# Redesigning an antibody Fv against Sda

Target, the sporulation histidine kinase inhibitor Sda from Shouchella: MKTLSDNILIEACKNAIKLNLDPDFIHLLLKECQRRNISISHHLNGNDRQVLDKTWSEKEEDSTYERF

Starting Fv: VH: EVQLQQSGAELVRPGASVKLSCTASGFKIKKYDIHWVKQRPEQGLEWIGRIDHEEGDIRYAPKFQDKATITADTSSNTAYLQLSSLTSEDTAVYYCTRELFAPGGSLAYWGQGTTLTVSS VL: DIQMTQTTSSLSASLGDRVTISCRASQDVNDYLNWYQQKPDGTVKLLIYYADFLRSGVPSRFSGSGSGTDYSLTISNLEQEDIATYFCQQNTYGLSTFGGGTKLEIK

Predicted starting complex, target first:
């Protein structure tokens, strides 16, 4: 992740969200974007945004279930 | 349910040190960053720092670099904030927090706060 | 070090009003901007993250907007329970900074 150029990282984020890839992988990409102060919101359409919002909501619920 | 239970109120003298605790339930601190936040009486929120056990990374706000030490014990699922060389400026409520899964640093779960009073 | 400024420290409004609370960063924070509500009893809740994502369980009358250095929290149809202090927070570059807060009171 840390060795990717900004452009490659941005494309990886866009593609991972568009393809609805594994949430943990999307999280890793978004974490690196955040570390670099790179926003991907300008690269998302409404459908991509809904996928991302649902992924974060569902993963948050999963985390709540991990009581043990 | 996610809960953060903080240690009780502390009354300490200037120059001393104190170690505040935050025990998590409903999640593992190994998997989620724990953040610490300070609030002096009738003042705003100040971010102190966070610990990321998964990446082995600890970060502090510059003003707390020489004041605060953040640690954790994954076996007891407990995070700690140690404050050194206490002065009256350290009198505050201290919150431990857990972030959302994503994005990082979005503080979704808050402990009840620990009141620290530094008094001569 | 990124400074977060909320120029309005106190705001007074009537029930049913629409209010807007502003937050300005000393440099671009590129949507890494959250909003929090602190009730008078000290309870803190995350309202908005990533500039305009509404946290699950937060009423839809809350919304976030802005980009770059300038961000806003809007509360429509103000209710009595909205009496609180509102804080913005940037969370980019692996650090975080809160704004000074805006105290909202009902007339």
């Amino acid at each position: 992740m840390k060795t990717l150029s900004d452009n490659i990282l941005i494309e990886a984020c866009k593609n991972a969200i568009k393809l609805n890839l594994d949430p943990d992988f999307i999280h890793l990409l978004l974490k690196e974007c955040q570390r670099r102060n790179i926003s991907i919101s300008h690269h998302l359409n409404g459908n991509d945004r809904q996928v991302l919002d649902k992924t974060w909501s569902e993963k948050e619920e999963d985390s709540t279930y991990e009581r043990f | 349910e996610v809960q953060l239970q903080q240690s009780g109120a502390e009354l300490v003298r200037p120059g001393a040190s104190v170690k505040l605790s935050c025990t998590a339930s409903g999640f593992k601190i190994k998997k989620y960053d724990i953040h610490w936040v300070k609030q002096r009486p009738e003042q705003g929120l100040e971010w102190i720092g966070r610990i990321d056990h998964e990446e082995g990374d600890i970060r502090y706000a510059p003003k707390f670099q020489d004041k605060a030490t953040i640690t954790a014990d994954t076996s007891s699922n407990t995070a700690y904030l140690q404050l050194s060389s206490l002065t009256s400026e350290d009198t505050a409520v201290y919150y431990c927090t857990r972030e959302l899964f994503a994005p990082g640093g979005s503080l979704a779960y808050w402990g009840q706060g620990t009141t620290l009073t530094v008094s001569s | 070090d990124i400074q977060m400024t909320q120029t309005t420290s106190s705001l007074s409004a009537s029930l049913g009003d629409r209010v807007t609370i502003s937050c300005r960063a000393s440099q671009d924070v590129n949507d890494y901007l959250n909003w929090y509500q602190q009730k008078p009893d000290g309870t803190v809740k995350l309202l908005i993250y990533y500039a305009d994502f509404l946290r699950s369980g937060v009423p839809s009358r809350f919304s976030g907007s802005g980009s770059g250095t300038d961000y806003s929290l809007t509360i429509s149809n103000l209710e009595q329970e909205d009496i609180a202090t509102y804080f913005c927070q940037q969370n980019t570059y692996g650090l975080s900074t809160f704004g000074g807060g805006t105290k909202l009171e009902i007339k």

The site is largely helical, running from target D24 to E66, with a loop at N37–I40. Initially the light chain meets that loop, Q34 and R49, heavy-chain CDR-H3 reaches H27 and K59, and both chains touch W56. Numbering is sequential along each chain. All structures and binding effects here come from computation, not experiment.

## 1. Heavy-chain A102L; light-chain D31N, D52N, T92S

On the target, A102 touches W56, D31 hydrogen-bonds to S39 and S41, D52 pairs with R49, and T92 engages Q34 and N37. The variant is predicted to bind worse than the incumbent, our starting design. The pose shifts, L102 moves to target L52, and the R49 salt bridge becomes a hydrogen bond, a plausible cost.

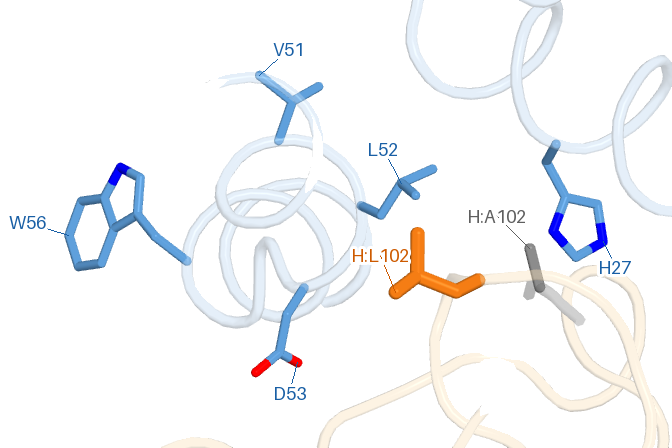
Heavy-chain A102L near target L52 and W56, with old side chains gray, new ones orange and target residues blue. Dashes in these pictures mark polar contacts in a single prediction; only those that persist from model to model count as bonds in the text.

## 2. Heavy-chain G26K, Y32L

G26 grazes target S63 and T64, while Y32 hydrogen-bonds to S63. Predicted binding is stronger, and both mutations carry forward. K26 only skims the target and L32 loses contact, but heavy-chain R98 and F101 now engage target E60, so the benefit may be indirect.

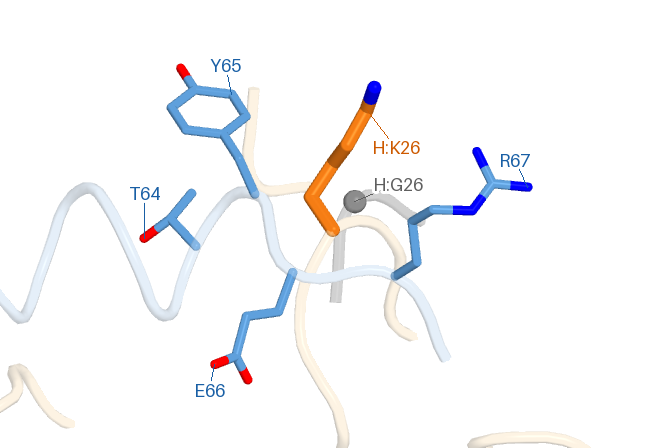
Heavy-chain G26K beside target T64–R67.

## 3. Heavy-chain F27L, L100F, F101M; light-chain V29D

L100 rests on target E60, F101 spans P23, H27, W56, K59 and E60, and the other two make glancing contacts. Against the incumbent, modelled binding is far weaker. M101 covers less surface, and light-chain backbone bonds to target Q34 and N37 disappear. V29D may disturb CDR-L1 by charging a usually buried position.

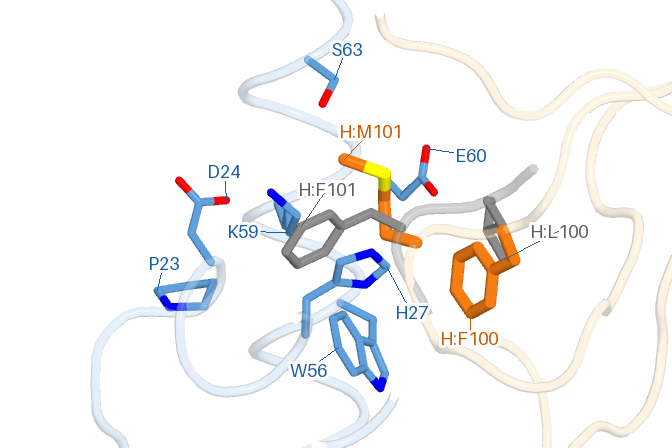
Heavy-chain F101M and L100F near target H27, W56, K59 and E60.

## 4. Heavy-chain K28R, P103G; light-chain Y32F, Y93G

K28 touches target F68 and P103 touches W56. Y32 bonds to the target's Q34 and I38 backbone, and Y93 engages Q34, R36 and N37. The computed verdict is a greatly impaired binder. The pose shifts and both glycines nearly lose contact. F32 still packs but, lacking a hydroxyl, forfeits both hydrogen bonds, probably part of the loss.

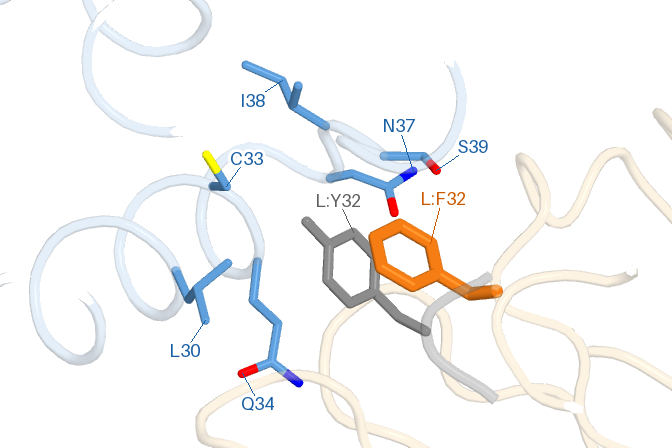
Light-chain Y32F beside target Q34, N37 and I38.

## 5. Heavy-chain D33I; light-chain Y32H, F53E, T92S

D33 brushes target K31, Y32 and T92 hold the Q34–N37 region, and F53 lies against R49, D53 and W56. This looks like a far worse binder in the prediction. No reliable pose emerges, so contacts cannot explain it, though E53 would put a like charge beside target D53.

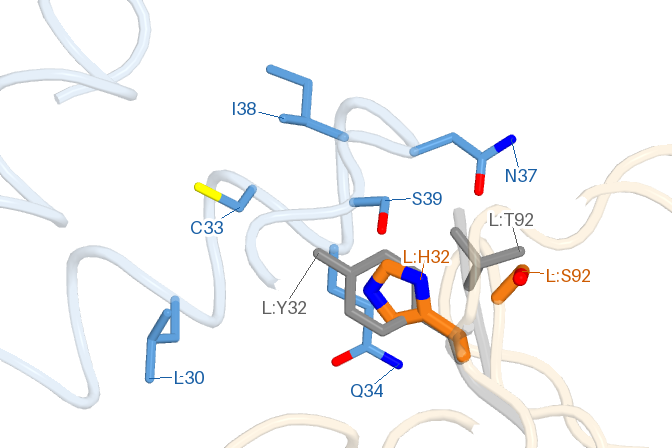
Light-chain Y32H and T92S near target Q34, N37 and I38.

## 6. Heavy-chain K28R; light-chain F53Y, N91S, Y93G

K28 contacts target F68, F53 covers R49, D53 and W56, and N91 and Y93 bond through their backbones to Q34. Binding is expected to weaken greatly. R28, Y53 and S91 preserve their contacts, while G93 retains little and light-chain T92 loses its Q34 bond. No single cause is isolated.

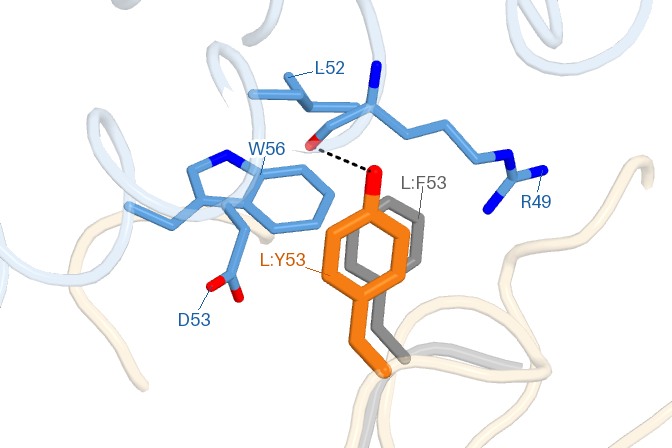
Light-chain F53Y against target R49, L52, D53 and W56.

## 7. Heavy-chain G104N, G105S; light-chain Y50L, N91S

G104 and N91 make backbone bonds to target Q34, which G105 grazes, and Y50 bonds to the I40 and S41 backbone. Predicted binding is about equivalent, so the incumbent stays. S105 takes over a Q34 bond from position 104, and L50 trades hydrogen bonds for W56 packing. Gains and losses may cancel.

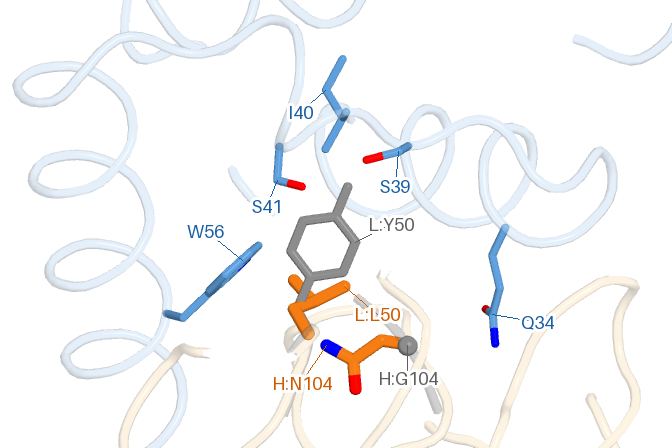
Light-chain Y50L and heavy-chain G104N near target Q34, I40, S41 and W56.

## 8. Heavy-chain P103N; light-chain Y50S, D52T, Y93V

On the target, P103 contacts W56, Y50 reaches I40 and S41, D52 pairs with R49, and Y93 spans Q34, R36 and N37. The modelled binder is much impaired. In a shifted pose, N103 leaves W56, S50 and T52 disengage, and V93 keeps only N37. Small polar residues seem unable to replace the lost packing and charge.

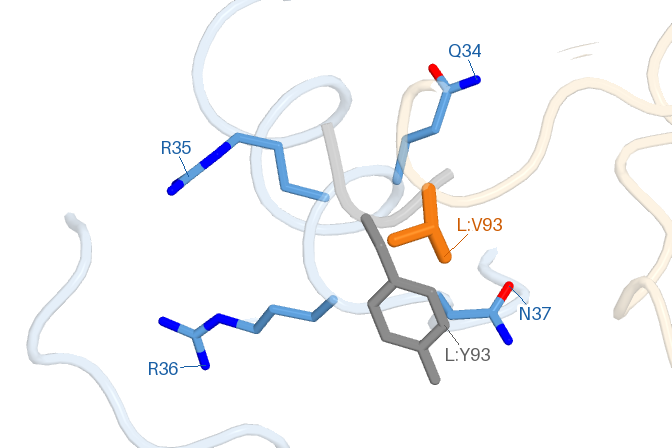
Light-chain Y93V beside target Q34–N37.

## 9. Heavy-chain L100K, A102G, P103L; light-chain F53Y

L100 touches target E60, and the other three touch W56. The variant is predicted to bind better and becomes the incumbent. The pose shifts away from E60. K100 and G102 now hydrogen-bond to W56, while L103 and Y53 pack against it. Enclosing this large aromatic probably helps, though the four mutations share the credit.

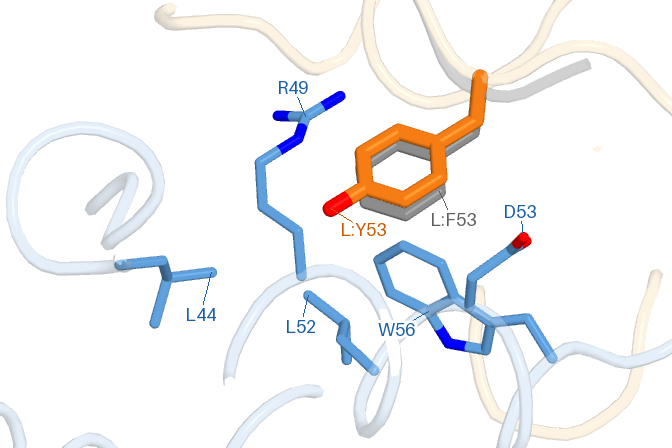
Light-chain F53Y against target R49, D53 and W56.

## 10. Heavy-chain D33L, R98I, G104T; light-chain Y50I

D33 and R98 lack steady contacts, G104 bonds to target Q34, and Y50 bridges S39–S41 and W56. Computed binding is far weaker. With no dependable pose, the cause is uncertain, but removing charges at the CDR bases could upset loop shape.

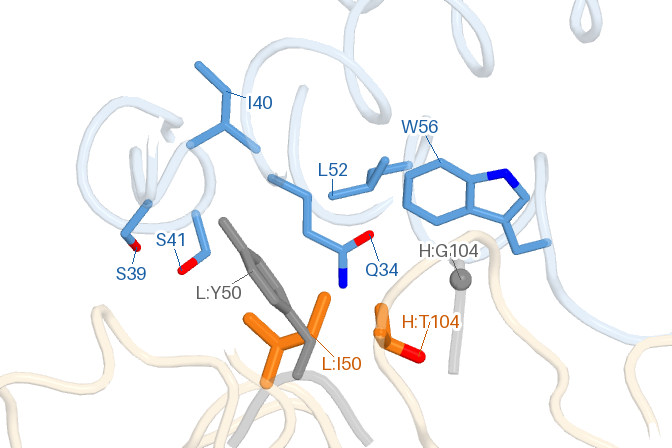
Light-chain Y50I and heavy-chain G104T near target Q34, S39–S41 and W56.

## 11. Heavy-chain K100Y, F101S, G102L; light-chain R55K

K100 and G102 bond to target W56, F101 packs on H27, and R55 has no stable partner. Relative to the incumbent, predicted binding is weaker. The pose shifts and L102 packs broadly, but both W56 hydrogen bonds go and S101 leaves H27. Added bulk apparently does not compensate.

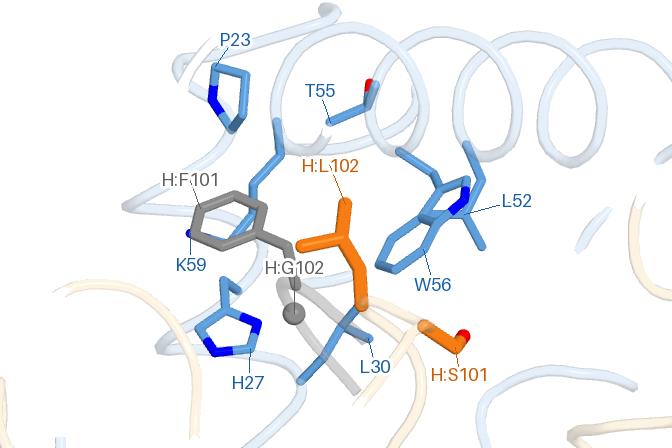
Heavy-chain G102L and F101S near target H27, T55, W56 and K59.

## 12. Heavy-chain F27Y, F101M, A108Y; light-chain D52L

F27 grazes target T64, F101 contacts H27, A108 has no steady contact, and D52 pairs with R49. The predicted verdict is severe impairment. All three new heavy-chain residues gain contacts in a shifted pose, but the R49 salt bridge and heavy-chain G102's bond to W56 vanish. Those central interactions probably matter more.

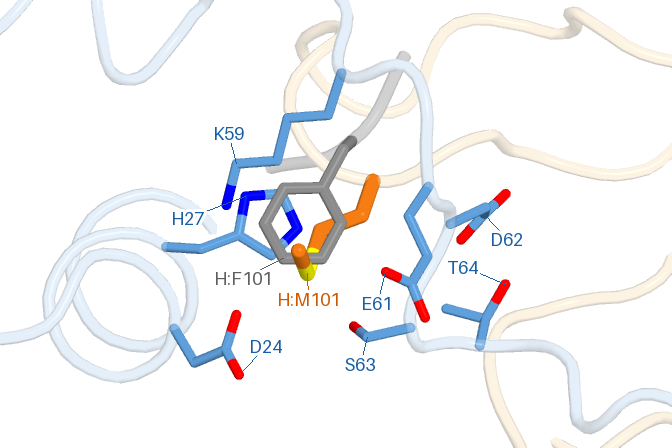
Heavy-chain F101M near target D24, H27 and K59.

## 13. Heavy-chain D33N, F101V; light-chain Y49S, Y93E

D33 has no regular partner, F101 touches target H27, Y49 engages D53 and W56, and Y93 engages Q34, R36 and N37. This looks like a much poorer binder in the model. V101 and E93 stay in contact as the pose shifts, but S49 disengages and heavy-chain K100 stops packing on W56. Uncovering the tryptophan is a likely cost.

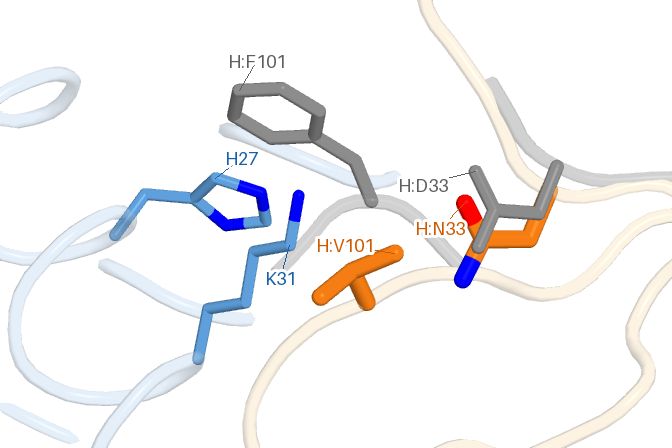
Heavy-chain F101V and D33N near target H27 and K31, with the old binder laid onto the new pose.

## 14. Heavy-chain K26G, G104P; light-chain Y93G, L95T

K26 and G104 make backbone bonds to target T64 and Q34 respectively, Y93 contacts Q34, R36 and N37, and L95 has no steady contact. Predicted binding strengthens, and all four carry forward. P104 keeps the Q34 bond, adds packing on K31 and Q34, and may stiffen CDR-H3. G93 sheds contacts, so that tyrosine is dispensable here, although Y93G also appears in two unsuccessful variants.

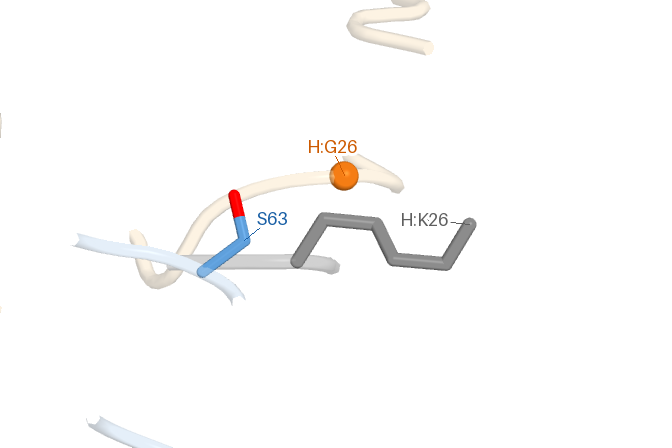
Heavy-chain K26G near target S63.

## 15. Heavy-chain F27S; light-chain Y32L

F27 only brushes target S63, whereas Y32 packs and hydrogen-bonds across Q34, N37 and I38. Against the incumbent, expected binding is far weaker. The pose shifts and L32 loses both backbone bonds, as phenylalanine did. That suggests the hydroxyl matters, although F27S could also loosen CDR-H1.

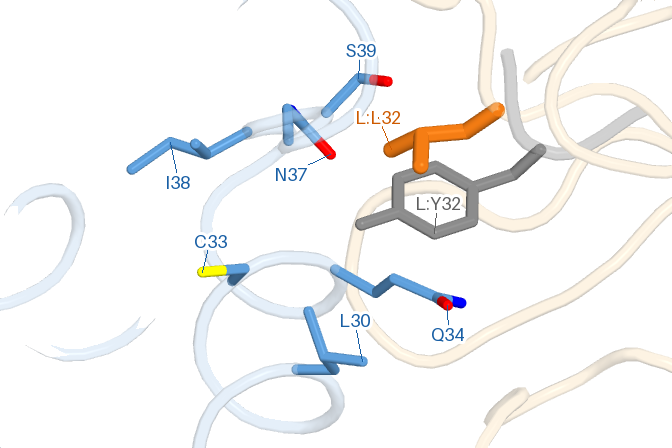
Light-chain Y32L beside target Q34 and N37–S39.

## 16. Heavy-chain G56D, L103I; light-chain D52N, N91S

G56 has no lasting contact, L103 packs on target W56, D52 pairs with R49, and N91 bonds to Q34. The computed verdict is a strongly impaired binder. Most contacts survive, leaving the size of the drop unexplained, but N52 offers R49 only neutral hydrogen bonds.

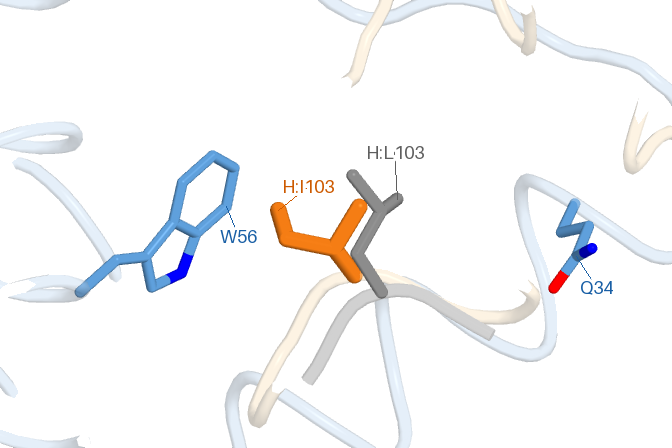
Heavy-chain L103I near target Q34 and W56.

## What this target wants

Variant 14 is the best design, with a confidently modelled interface and predicted binding far better than the start. It retains heavy-chain Y32L, L100K, A102G, P103L and G104P, plus light-chain F53Y, Y93G and L95T.

Final sequence: VH: EVQLQQSGAELVRPGASVKLSCTASGFKIKKLDIHWVKQRPEQGLEWIGRIDHEEGDIRYAPKFQDKATITADTSSNTAYLQLSSLTSEDTAVYYCTREKFGLPGSLAYWGQGTTLTVSS VL: DIQMTQTTSSLSASLGDRVTISCRASQDVNDYLNWYQQKPDGTVKLLIYYADYLRSGVPSRFSGSGSGTDYSLTISNLEQEDIATYFCQQNTGGTSTFGGGTKLEIK

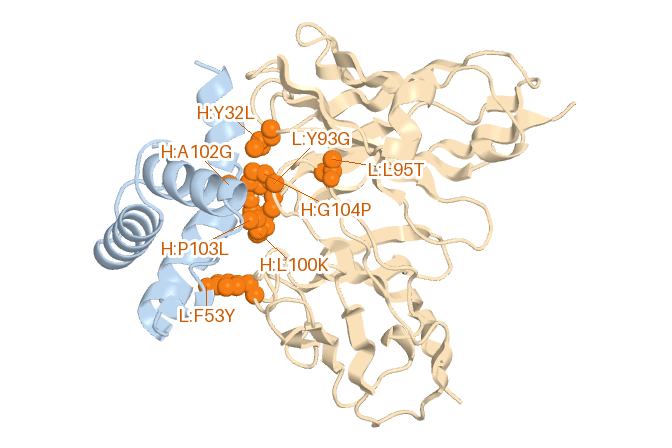
The final complex, with the target pale blue, the binder pale orange and side chains that differ from the start as orange spheres.

The predictions favor surrounding target W56 with light-chain aromatics at 49, 50 and 53, heavy-chain leucine at 103, and hydrogen bonds from heavy-chain K100 and G102. They also favor heavy-chain F101 against target H27 and P104 against K31 and Q34.

Target Q34 and the N37–I40 loop suit hydrogen-bonding partners, especially light-chain Y32, supported by N30 and D31. Target R49 appears to want the negative charge of light-chain D52.

Avoid replacing light-chain Y32 or D52, changing heavy-chain D33 or F101, or putting leucine at heavy-chain 102. Every variant doing so fares worse in the predictions, although none tests such a mutation alone.